# A nanobody against an F5/8 type C domain protein

The target is an F5/8 type C domain-containing protein from the ciliate Stentor coeruleus, possibly just one domain of it. The site is a patch of strands and neighboring loops that mixes aromatic, polar and charged side chains.

Target sequence: MYLPKKCLAIGNTCVNNYYYQVKSFDVKPWPPDRGKNITIDMGGVFHQSVTVADIGIGQSINNQSWKYSTVTVNQAFSNGESHTFSTAIPAGSDPGSYYIQYSLKGLSDIFIACWSFEYQLS

Starting nanobody: QVQLQESGGGLVQAGGSLRLSCAASGRTLNILLMGWFRQAPGKEREFVTAIIVLDGRTNYADSVKGRFTISRDNAKNTAYLQMNSLKPEDTAVYYCAGSELVRARAAEDFKYWGQGTQVTVSS

The two are predicted to dock like this:
């Protein structure tokens, strides 16, 4: 063991389109605290004029069925516009492996952006 | 609207092989995960395998590991299931499925479904 590993951004993109280029993805507190909220901040730049209809939030615990919720946005954004989407959710009360899928959905129910990350609660 | 079309099912002897195809058409940009489920008579639909569209990572049910291989041709929006060393217990209707979630295994987490193709493995 010899090569240092740099701290990478939390999570990864789930889409390969370019409507919204994610520049930052922060989850606070990190690591999450059991029974407390986390705040997700996704910052980026729009590369096309598009309306974001909803933020979609999926959560899976221990590879079980997903629970899904949405936050209405209904806001138009211009090509070149920067914007940070901020959402607070409960981190979870049960121990286990958590997966979160955080997405922006357009008026046609298409993914404008998609980011997934994971954490453990003990 | 999304359409998934399976092909390649049929009758095969135990120990044989089949290759299933699933072509996706329509508004496919929301399909982040493509996979296969199967359902034998009188049983619940069960997860077989899935592949993440973006990066090609795969997941397999324990009952098919080492015998089945999922792959995808991104240019054709088509997933393939290579089934080797087939057993009579693999007999089922095989369904192609698509999800808007990158880590789904439960049938309720898959939004898009094909019509199914029968695979029958005789002893």
């Amino acid at each position: 063991m010899y090569l240092p590993k740099k701290c990478l951004a939390i999570g990864n993109t789930c889409v390969n389109n370019y409507y919204y280029q994610v520049k930052s993805f922060d989850v606070k507190p990190w690591p999450p605290d059991r029974g407390k909220n986390i705040t997700i901040d996704m910052g980026g730049v729009f590369h096309q004029s598009v309306t974001v209809a909803d933020i979609g939030i999926g959560q899976s615990i221990n590879n079980q069925s997903w629970k899904y919720s949405t936050v209405t946005v209904n806001q138009a954004f211009s090509n070149g516009e920067s914007h940070t989407f901020s959402t607070a959710i409960p981190a979870g009360s049960d121990p286990g492996s958590y997966y979160i899928q955080y997405s922006l959905k357009g008026l046609s129910d298409i993914f404008i952006a998609c980011w997934s990350f994971e954490y453990q609660l003990s | 609207q999304v359409q998934l079309q399976e092909s390649g099912g049929g009758l095969v002897q135990a120990g044989g092989s089949l290759r299933l195809s699933c072509a996706a058409s329509g508004r496919t940009l929301n399909i982040l995960l493509m996979g296969w489920f199967r359902q034998a008579p009188g049983k619940e639909r069960e997860f077989v395998t899935a592949i993440i569209v973006l990066d090609g990572r795969t997941n397999y049910a324990d009952s098919v590991k080492g015998r089945f291989t999922i792959s995808r041709d991104n240019a054709k929006n088509t997933a393939y299931l290579q089934m080797n060393s087939l057993k009579p217990e693999d007999t089922a209707v095989y369904y192609c499925a698509g999800s808007e979630l990158v880590r789904a295994r439960a049938a309720e987490d898959f939004k898009y479904w094909g019509q199914g193709t029968q695979v029958t493995v005789s002893s």

All structures and effects here come from computation, not experiment. Numbering runs sequentially along each chain rather than following an antibody scheme. Every change is in the binder, and each round is compared with the baseline, the best design so far.

## The binder's CDR1 and CDR3 loops

Suppose we change asparagine 30 to isoleucine and glutamate 108 to tyrosine: what happens to binding? Asn30 hydrogen-bonds to the backbone of the target's Asp109 and Phe111, and Glu108 to the target's Ser65.

Predicted binding falls sharply, and no reliable pose emerges. Isoleucine's side chain cannot form hydrogen bonds, which may matter, but either change could be responsible.

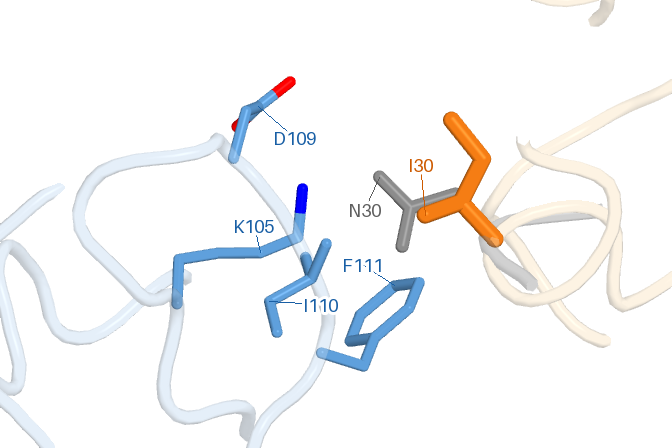
Asparagine 30 to isoleucine, overlaid on the earlier pose near the target's Asp109 and Phe111, with the old side chain gray, the new orange and target residues blue. The close-ups each come from a single predicted structure, whose polar contacts are dashed; some don't hold up in repeat predictions, and the text doesn't count them.

If we change valine 102 to isoleucine and alanine 104 to isoleucine, does the binder hold on differently? Val102 makes a backbone hydrogen bond to the target's Gln101, while Ala104 grazes the target's Trp66.

Yes, it is predicted to lose much of its hold. The model finds no convincing placement, perhaps because the added bulk crowds CDR3.

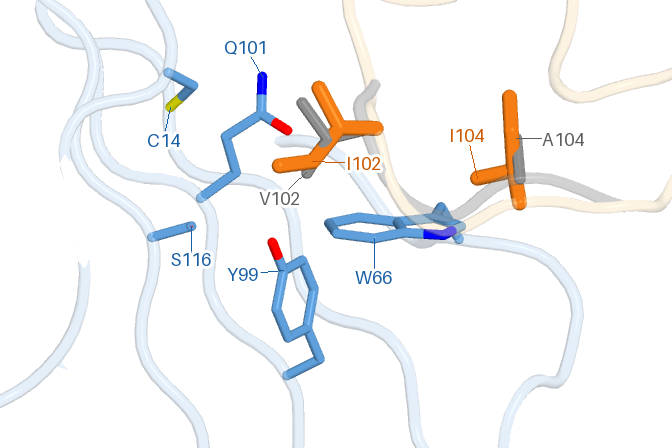
Valine 102 to isoleucine and alanine 104 to isoleucine, near the target's Trp66 and Gln101.

Does valine 102 to isoleucine with arginine 103 to methionine weaken the interaction? Val102 bonds to the target's Gln101, and Arg103 hydrogen-bonds to the target's Trp66 and Tyr99.

No, the modelled interaction tightens, and this becomes the baseline. Ile102 keeps its backbone bond and reaches the target's Ser116, while Met103 lies against Trp66 and Tyr99. Nonpolar packing plausibly suits this aromatic patch. Since Ile102 is tolerated here, Ile104 is the likelier culprit in the previous round.

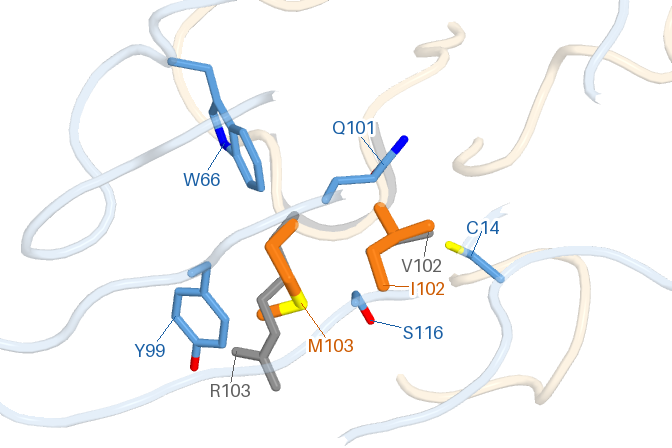
Arginine 103 to methionine and valine 102 to isoleucine, beside the target's Trp66, Tyr99 and Ser116.

Could leucine 101 to phenylalanine with glutamate 108 to tyrosine weaken the interaction? Leu101 rests on the target's Trp66, and Glu108 bonds to the target's Ser65.

Unlikely; predicted binding stays similar, and the baseline stands. Phe101 touches the target's Tyr68 as well as Trp66, while Tyr108 makes no lasting contact. A gain and a loss may cancel.

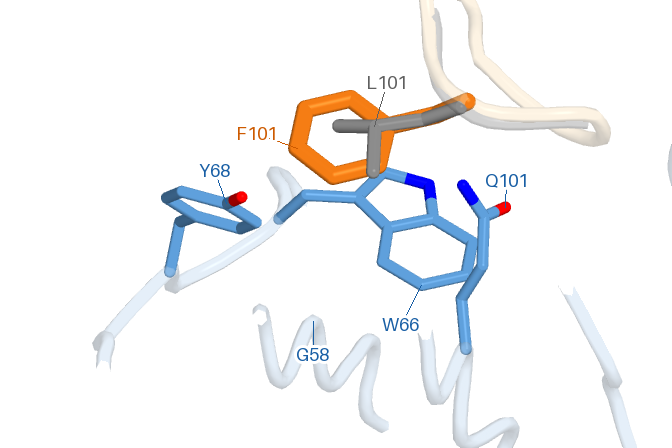
Leucine 101 to phenylalanine, beside the target's Trp66 and Tyr68.

## Around the target's Phe111

Does leucine 32 to isoleucine with glutamate 100 to valine reduce binding? Both old residues lean on the target's Phe111, and Glu100 forms a salt bridge with the target's Lys105, despite lying near the target's like-charged Asp109.

Yes, computed binding drops, so neither is kept. Ile32 adds contact with the target's Cys14, and Val100 retains the backbone bond to the target's Gln101. However, the salt bridge disappears, as do the contacts of the binder's Asn30, and these losses probably outweigh the extra packing.

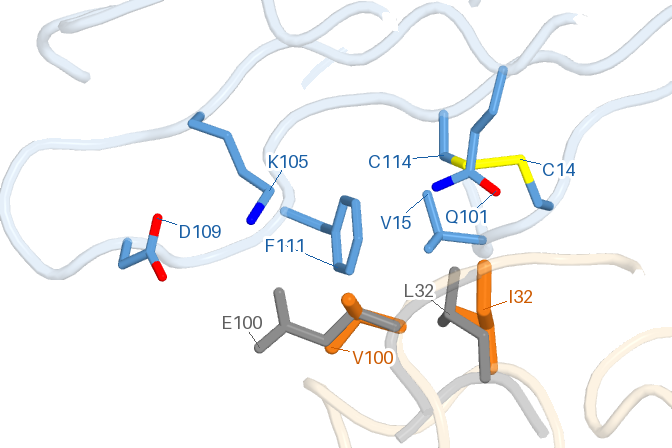
Leucine 32 to isoleucine and glutamate 100 to valine, near the target's Cys14, Lys105 and Phe111.

Would leucine 32 to histidine with aspartate 109 to glutamate improve, impair or maintain binding? Leu32 touches the target's Phe111. The binder's Asp109 sits against the target's Ser65 and Trp66, hydrogen-bonding to the latter's backbone.

It is expected to impair binding severely, leaving no trustworthy pose. Histidine brings polarity to a greasy contact, and glutamate may be too long for the backbone bond.

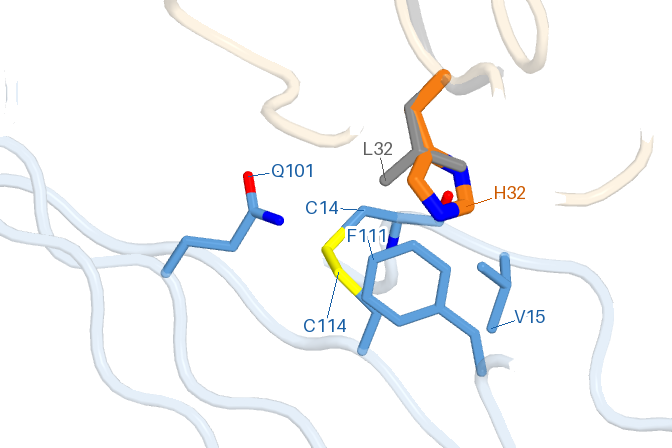
Leucine 32 to histidine, overlaid on the earlier pose near the target's Cys14 and Phe111.

What happens if we change asparagine 30 to tyrosine and leucine 54 to alanine? Asn30 bonds to the backbone of the target's Asp109 and Phe111, and Leu54, in CDR2, covers the target's Thr13 through Asn16.

Predicted binding decreases steeply. Tyr30 bonds instead to the backbone of the target's Ser108, and Ala54 reaches only the target's Cys14 and Val15. The binder's Lys111 also loses its salt bridge to the target's Asp109. Both displaced bonds and thinner packing could contribute.

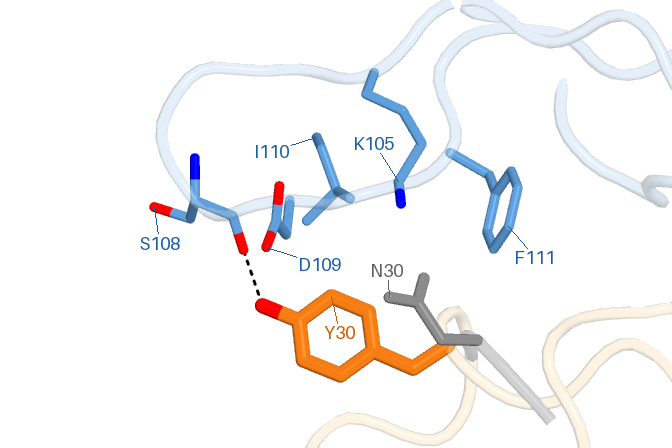
Asparagine 30 to tyrosine, beside the target's Ser108, Asp109, Ile110 and Phe111.

With glutamate 100 to valine and alanine 104 to glycine, does the binder hold on differently? Glu100 pairs with the target's Lys105, and Ala104 just brushes the target's Trp66.

Yes, its modelled hold is far weaker, with no dependable pose. Valine again removes the charge that pairs with Lys105, and glycine may also loosen the loop.

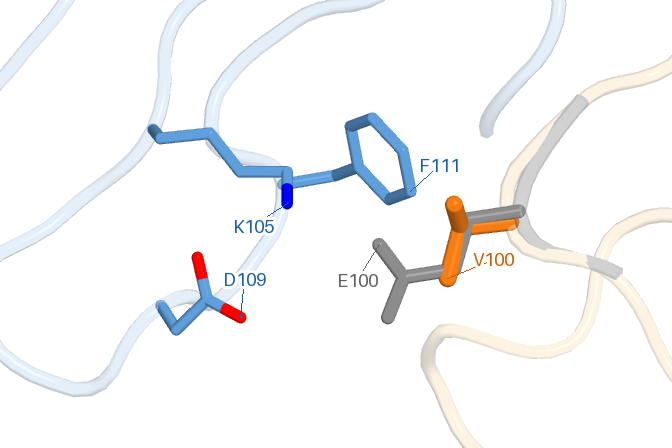
Glutamate 100 to valine, overlaid on the earlier pose near the target's Lys105, Asp109 and Phe111.

## The middle of CDR3 and the rim of the interface

Does methionine 103 to glutamate with alanine 106 to threonine weaken the interaction? Met103 lies on the target's Trp66 and Tyr99, and Ala106 on the target's Ser65.

Yes, the predicted interaction is much weaker, and the binder docks differently. Glu103 now meets the target's Phe111, while Thr106 has no stable partner. A negative charge may suit the original aromatic patch poorly.

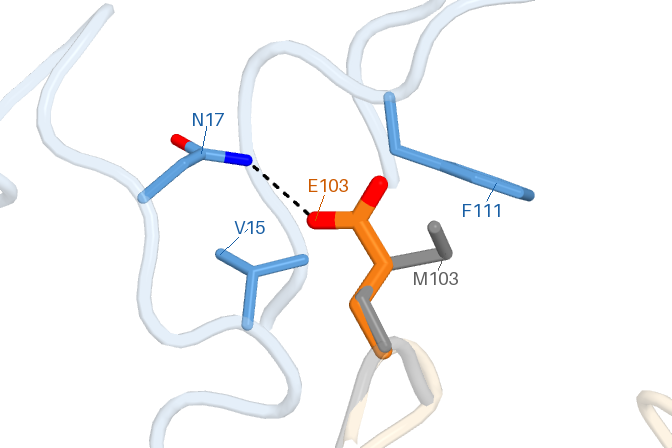
Methionine 103 to glutamate, with the old binder overlaid on the new pose, near the target's Val15 and Phe111.

Could leucine 29 to aspartate with alanine 106 to tyrosine weaken the interaction? Leu29 has no regular contact with the target, and Ala106 touches the target's Ser65.

Unlikely; it is expected to strengthen it, and both changes enter the baseline. Tyr106 spreads over the target's Gln64 and Ser65, while Asp29 makes no steady contact. The ring's broader coverage is a plausible cause, though an indirect effect of Asp29 cannot be excluded.

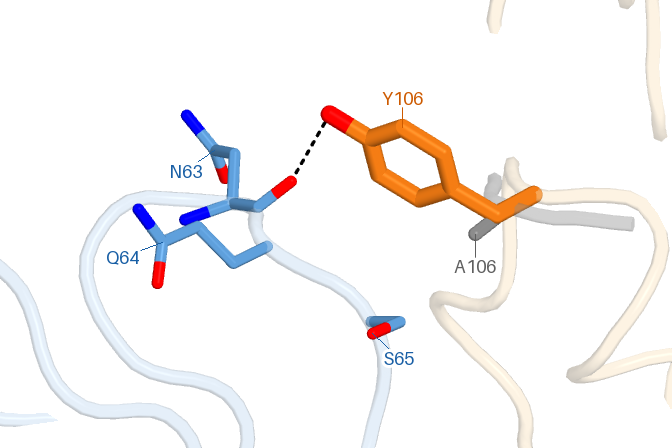
Alanine 106 to tyrosine, beside the target's Asn63, Gln64 and Ser65.

Does arginine 27 to histidine with leucine 33 to asparagine reduce binding? Arg27 hydrogen-bonds to the backbone of the target's Ser108, while Leu33 has no consistent partner there.

No, predicted binding holds, and the baseline is unchanged. His27 trades the bond for packing against the target's Ile110, apparently an even exchange. Asn33 remains out of steady contact.

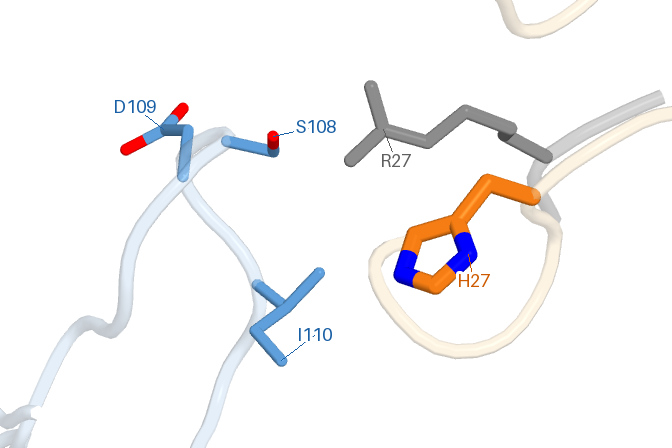
Arginine 27 to histidine, near the target's Ser108 and Ile110.

Would isoleucine 52 to arginine with alanine 104 to threonine improve, impair or maintain binding? Ile52 makes no lasting target contact, and Ala104 skims the target's Trp66.

Predicted binding improves, and both changes are carried forward. Neither new residue gains a contact, although the binder's Ile102 takes over from its Met103 in packing against Trp66. The contacts do not clearly explain the gain.

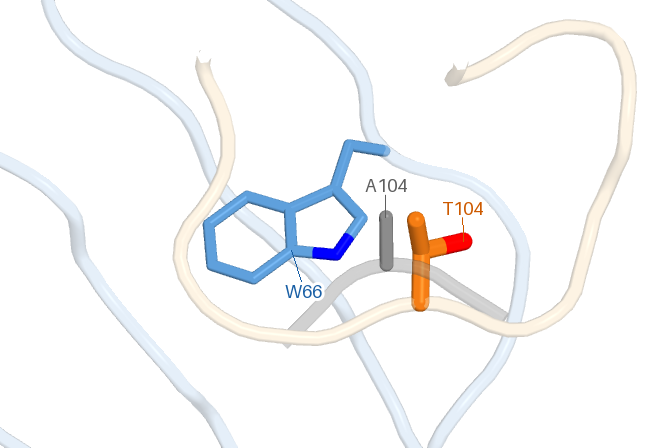
Alanine 104 to threonine, beside the target's Trp66.

## Beside the target's Ser65 and Ser108

Suppose we change tyrosine 106 to leucine and aspartate 109 to serine: what happens? In the baseline, Tyr106 hydrogen-bonds to the backbone of the target's Asn63, and the binder's Asp109 to that of the target's Trp66.

Computed binding decreases greatly. Leu106 still covers the target's Gln64 and Ser65, but Ser109 hardly reaches Trp66. The backbone bonds are gone, suggesting that packing alone does not secure this loop.

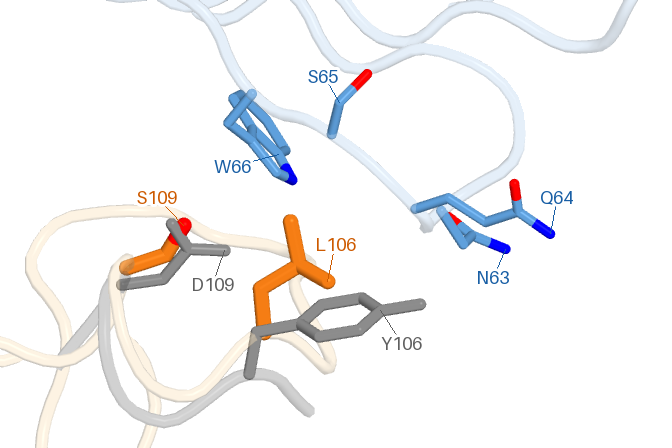
Tyrosine 106 to leucine and aspartate 109 to serine, along the target's Asn63 through Trp66.

If we swap in arginine 27 to serine and aspartate 109 to methionine, does the hold differ? Arg27 bonds to the target's Ser108, and the binder's Asp109 to the target's Trp66.

Yes, the predicted hold is far poorer, and the pose shifts. Ser27 loses steady contact, and Met109 lands on the target's Tyr68, Gln101 and Phe111. The aspartate may be needed to set the binder's orientation.

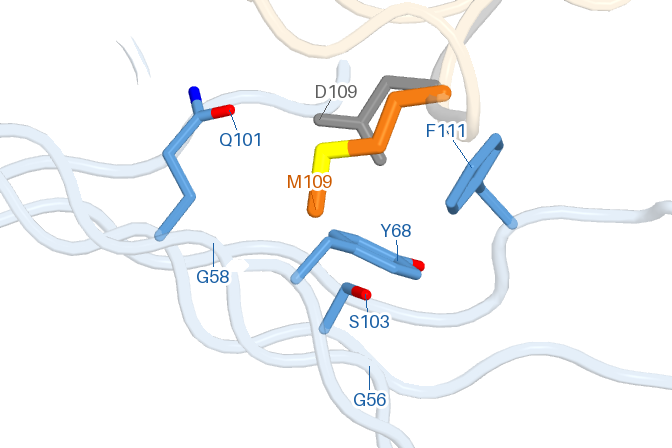
Aspartate 109 to methionine, with the old binder overlaid on the new pose, near the target's Tyr68, Gln101 and Phe111.

Does glutamate 108 to phenylalanine with aspartate 109 to glycine weaken the interaction? Both old residues touch the target's Ser65, and the aspartate also bonds to the target's Trp66.

Yes, the modelled interaction weakens drastically, with no credible pose. Glycine has no side chain to make that bond, a likely part of the loss.

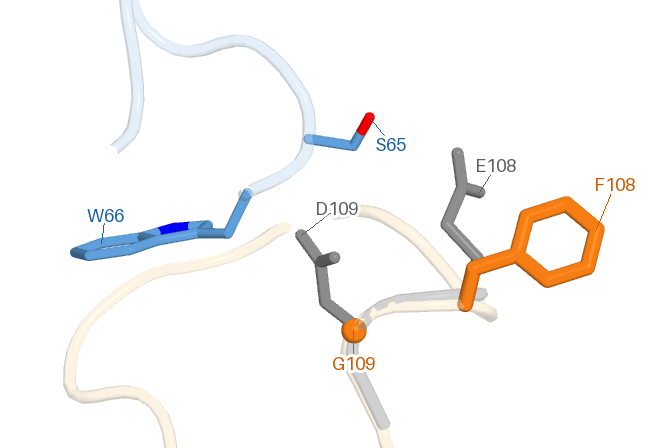
Glutamate 108 to phenylalanine and aspartate 109 to glycine, overlaid on the earlier pose near the target's Ser65 and Trp66.

Could arginine 27 to glutamine with glutamate 108 to tyrosine weaken the interaction? Arg27 bonds to the target's Ser108, and Glu108 rests against the target's Ser65.

Yes, it is expected to weaken it greatly, and the model settles on no placement. Each position accepted a replacement earlier, so the combination or the altered baseline may matter.

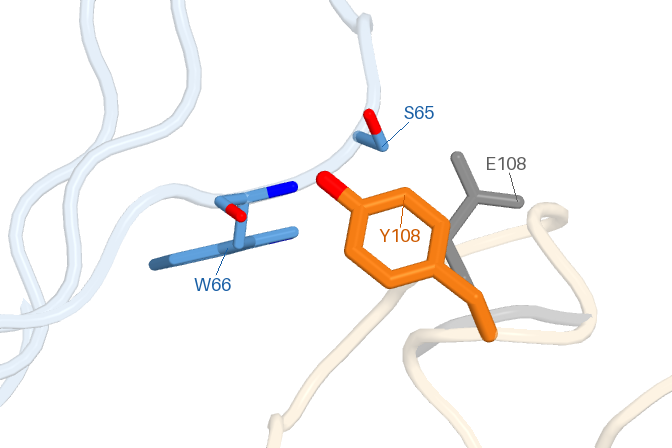
Glutamate 108 to tyrosine, overlaid on the earlier pose near the target's Ser65 and Trp66.

Does asparagine 30 to tyrosine with glutamate 108 to glutamine reduce binding? Asn30 bonds to the backbone of the target's Asp109 and Phe111, and Glu108 touches the target's Ser65.

Yes, predicted binding falls a long way, leaving the pose uncertain. Every variant that replaces Asn30 fares badly, which implicates its compact amide, although it is never changed alone.

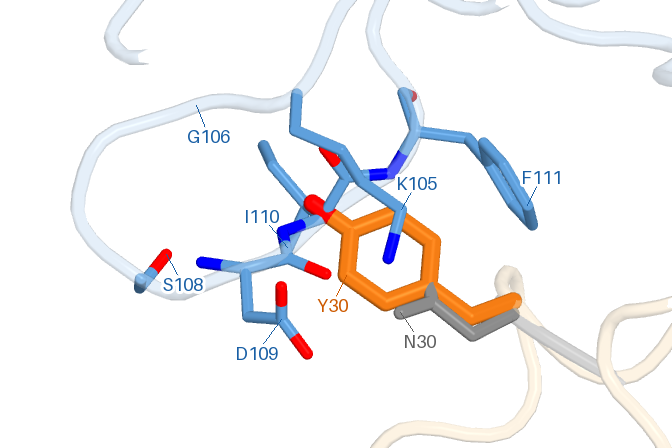
Asparagine 30 to tyrosine, overlaid on the earlier pose near the target's Asp109, Ile110 and Phe111.

## The whole interface

The best design comes from round 12 and carries the new residues Asp29, Arg52, Ile102, Met103, Thr104 and Tyr106. It is predicted to bind far better than the start, with a confidently modelled interface.

Final sequence: QVQLQESGGGLVQAGGSLRLSCAASGRTDNILLMGWFRQAPGKEREFVTAIRVLDGRTNYADSVKGRFTISRDNAKNTAYLQMNSLKPEDTAVYYCAGSELIMTRYAEDFKYWGQGTQVTVSS

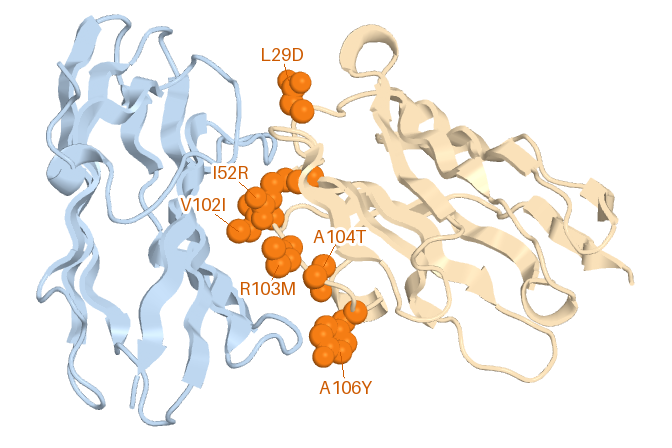
The final complex, with the target pale blue, the binder pale orange and side chains that differ from the start as orange spheres.

What does this target want from a binder? The predictions favor short polar side chains that reach its exposed backbone: the binder's Asn30 at the target's Asp109 and Phe111, and the binder's Asp109 at the target's Trp66. They also favor keeping the binder's Glu100 and Lys111 opposite the target's Lys105 and Asp109, respectively.

Between these sites, they favor nonpolar residues at binder positions 32, 54 and 101 to 103, around the target's Cys14, Trp66 and Phe111. Tyrosine at binder position 106 supplies both packing and a hydrogen bond along the target's Asn63 to Ser65.

Because the changes come in pairs, individual effects remain inferences. Still, the predictions argue against replacing the binder's Asn30, Glu100 or Asp109, shrinking its Leu54, or placing histidine at 32, glutamate at 103, or isoleucine or glycine at 104.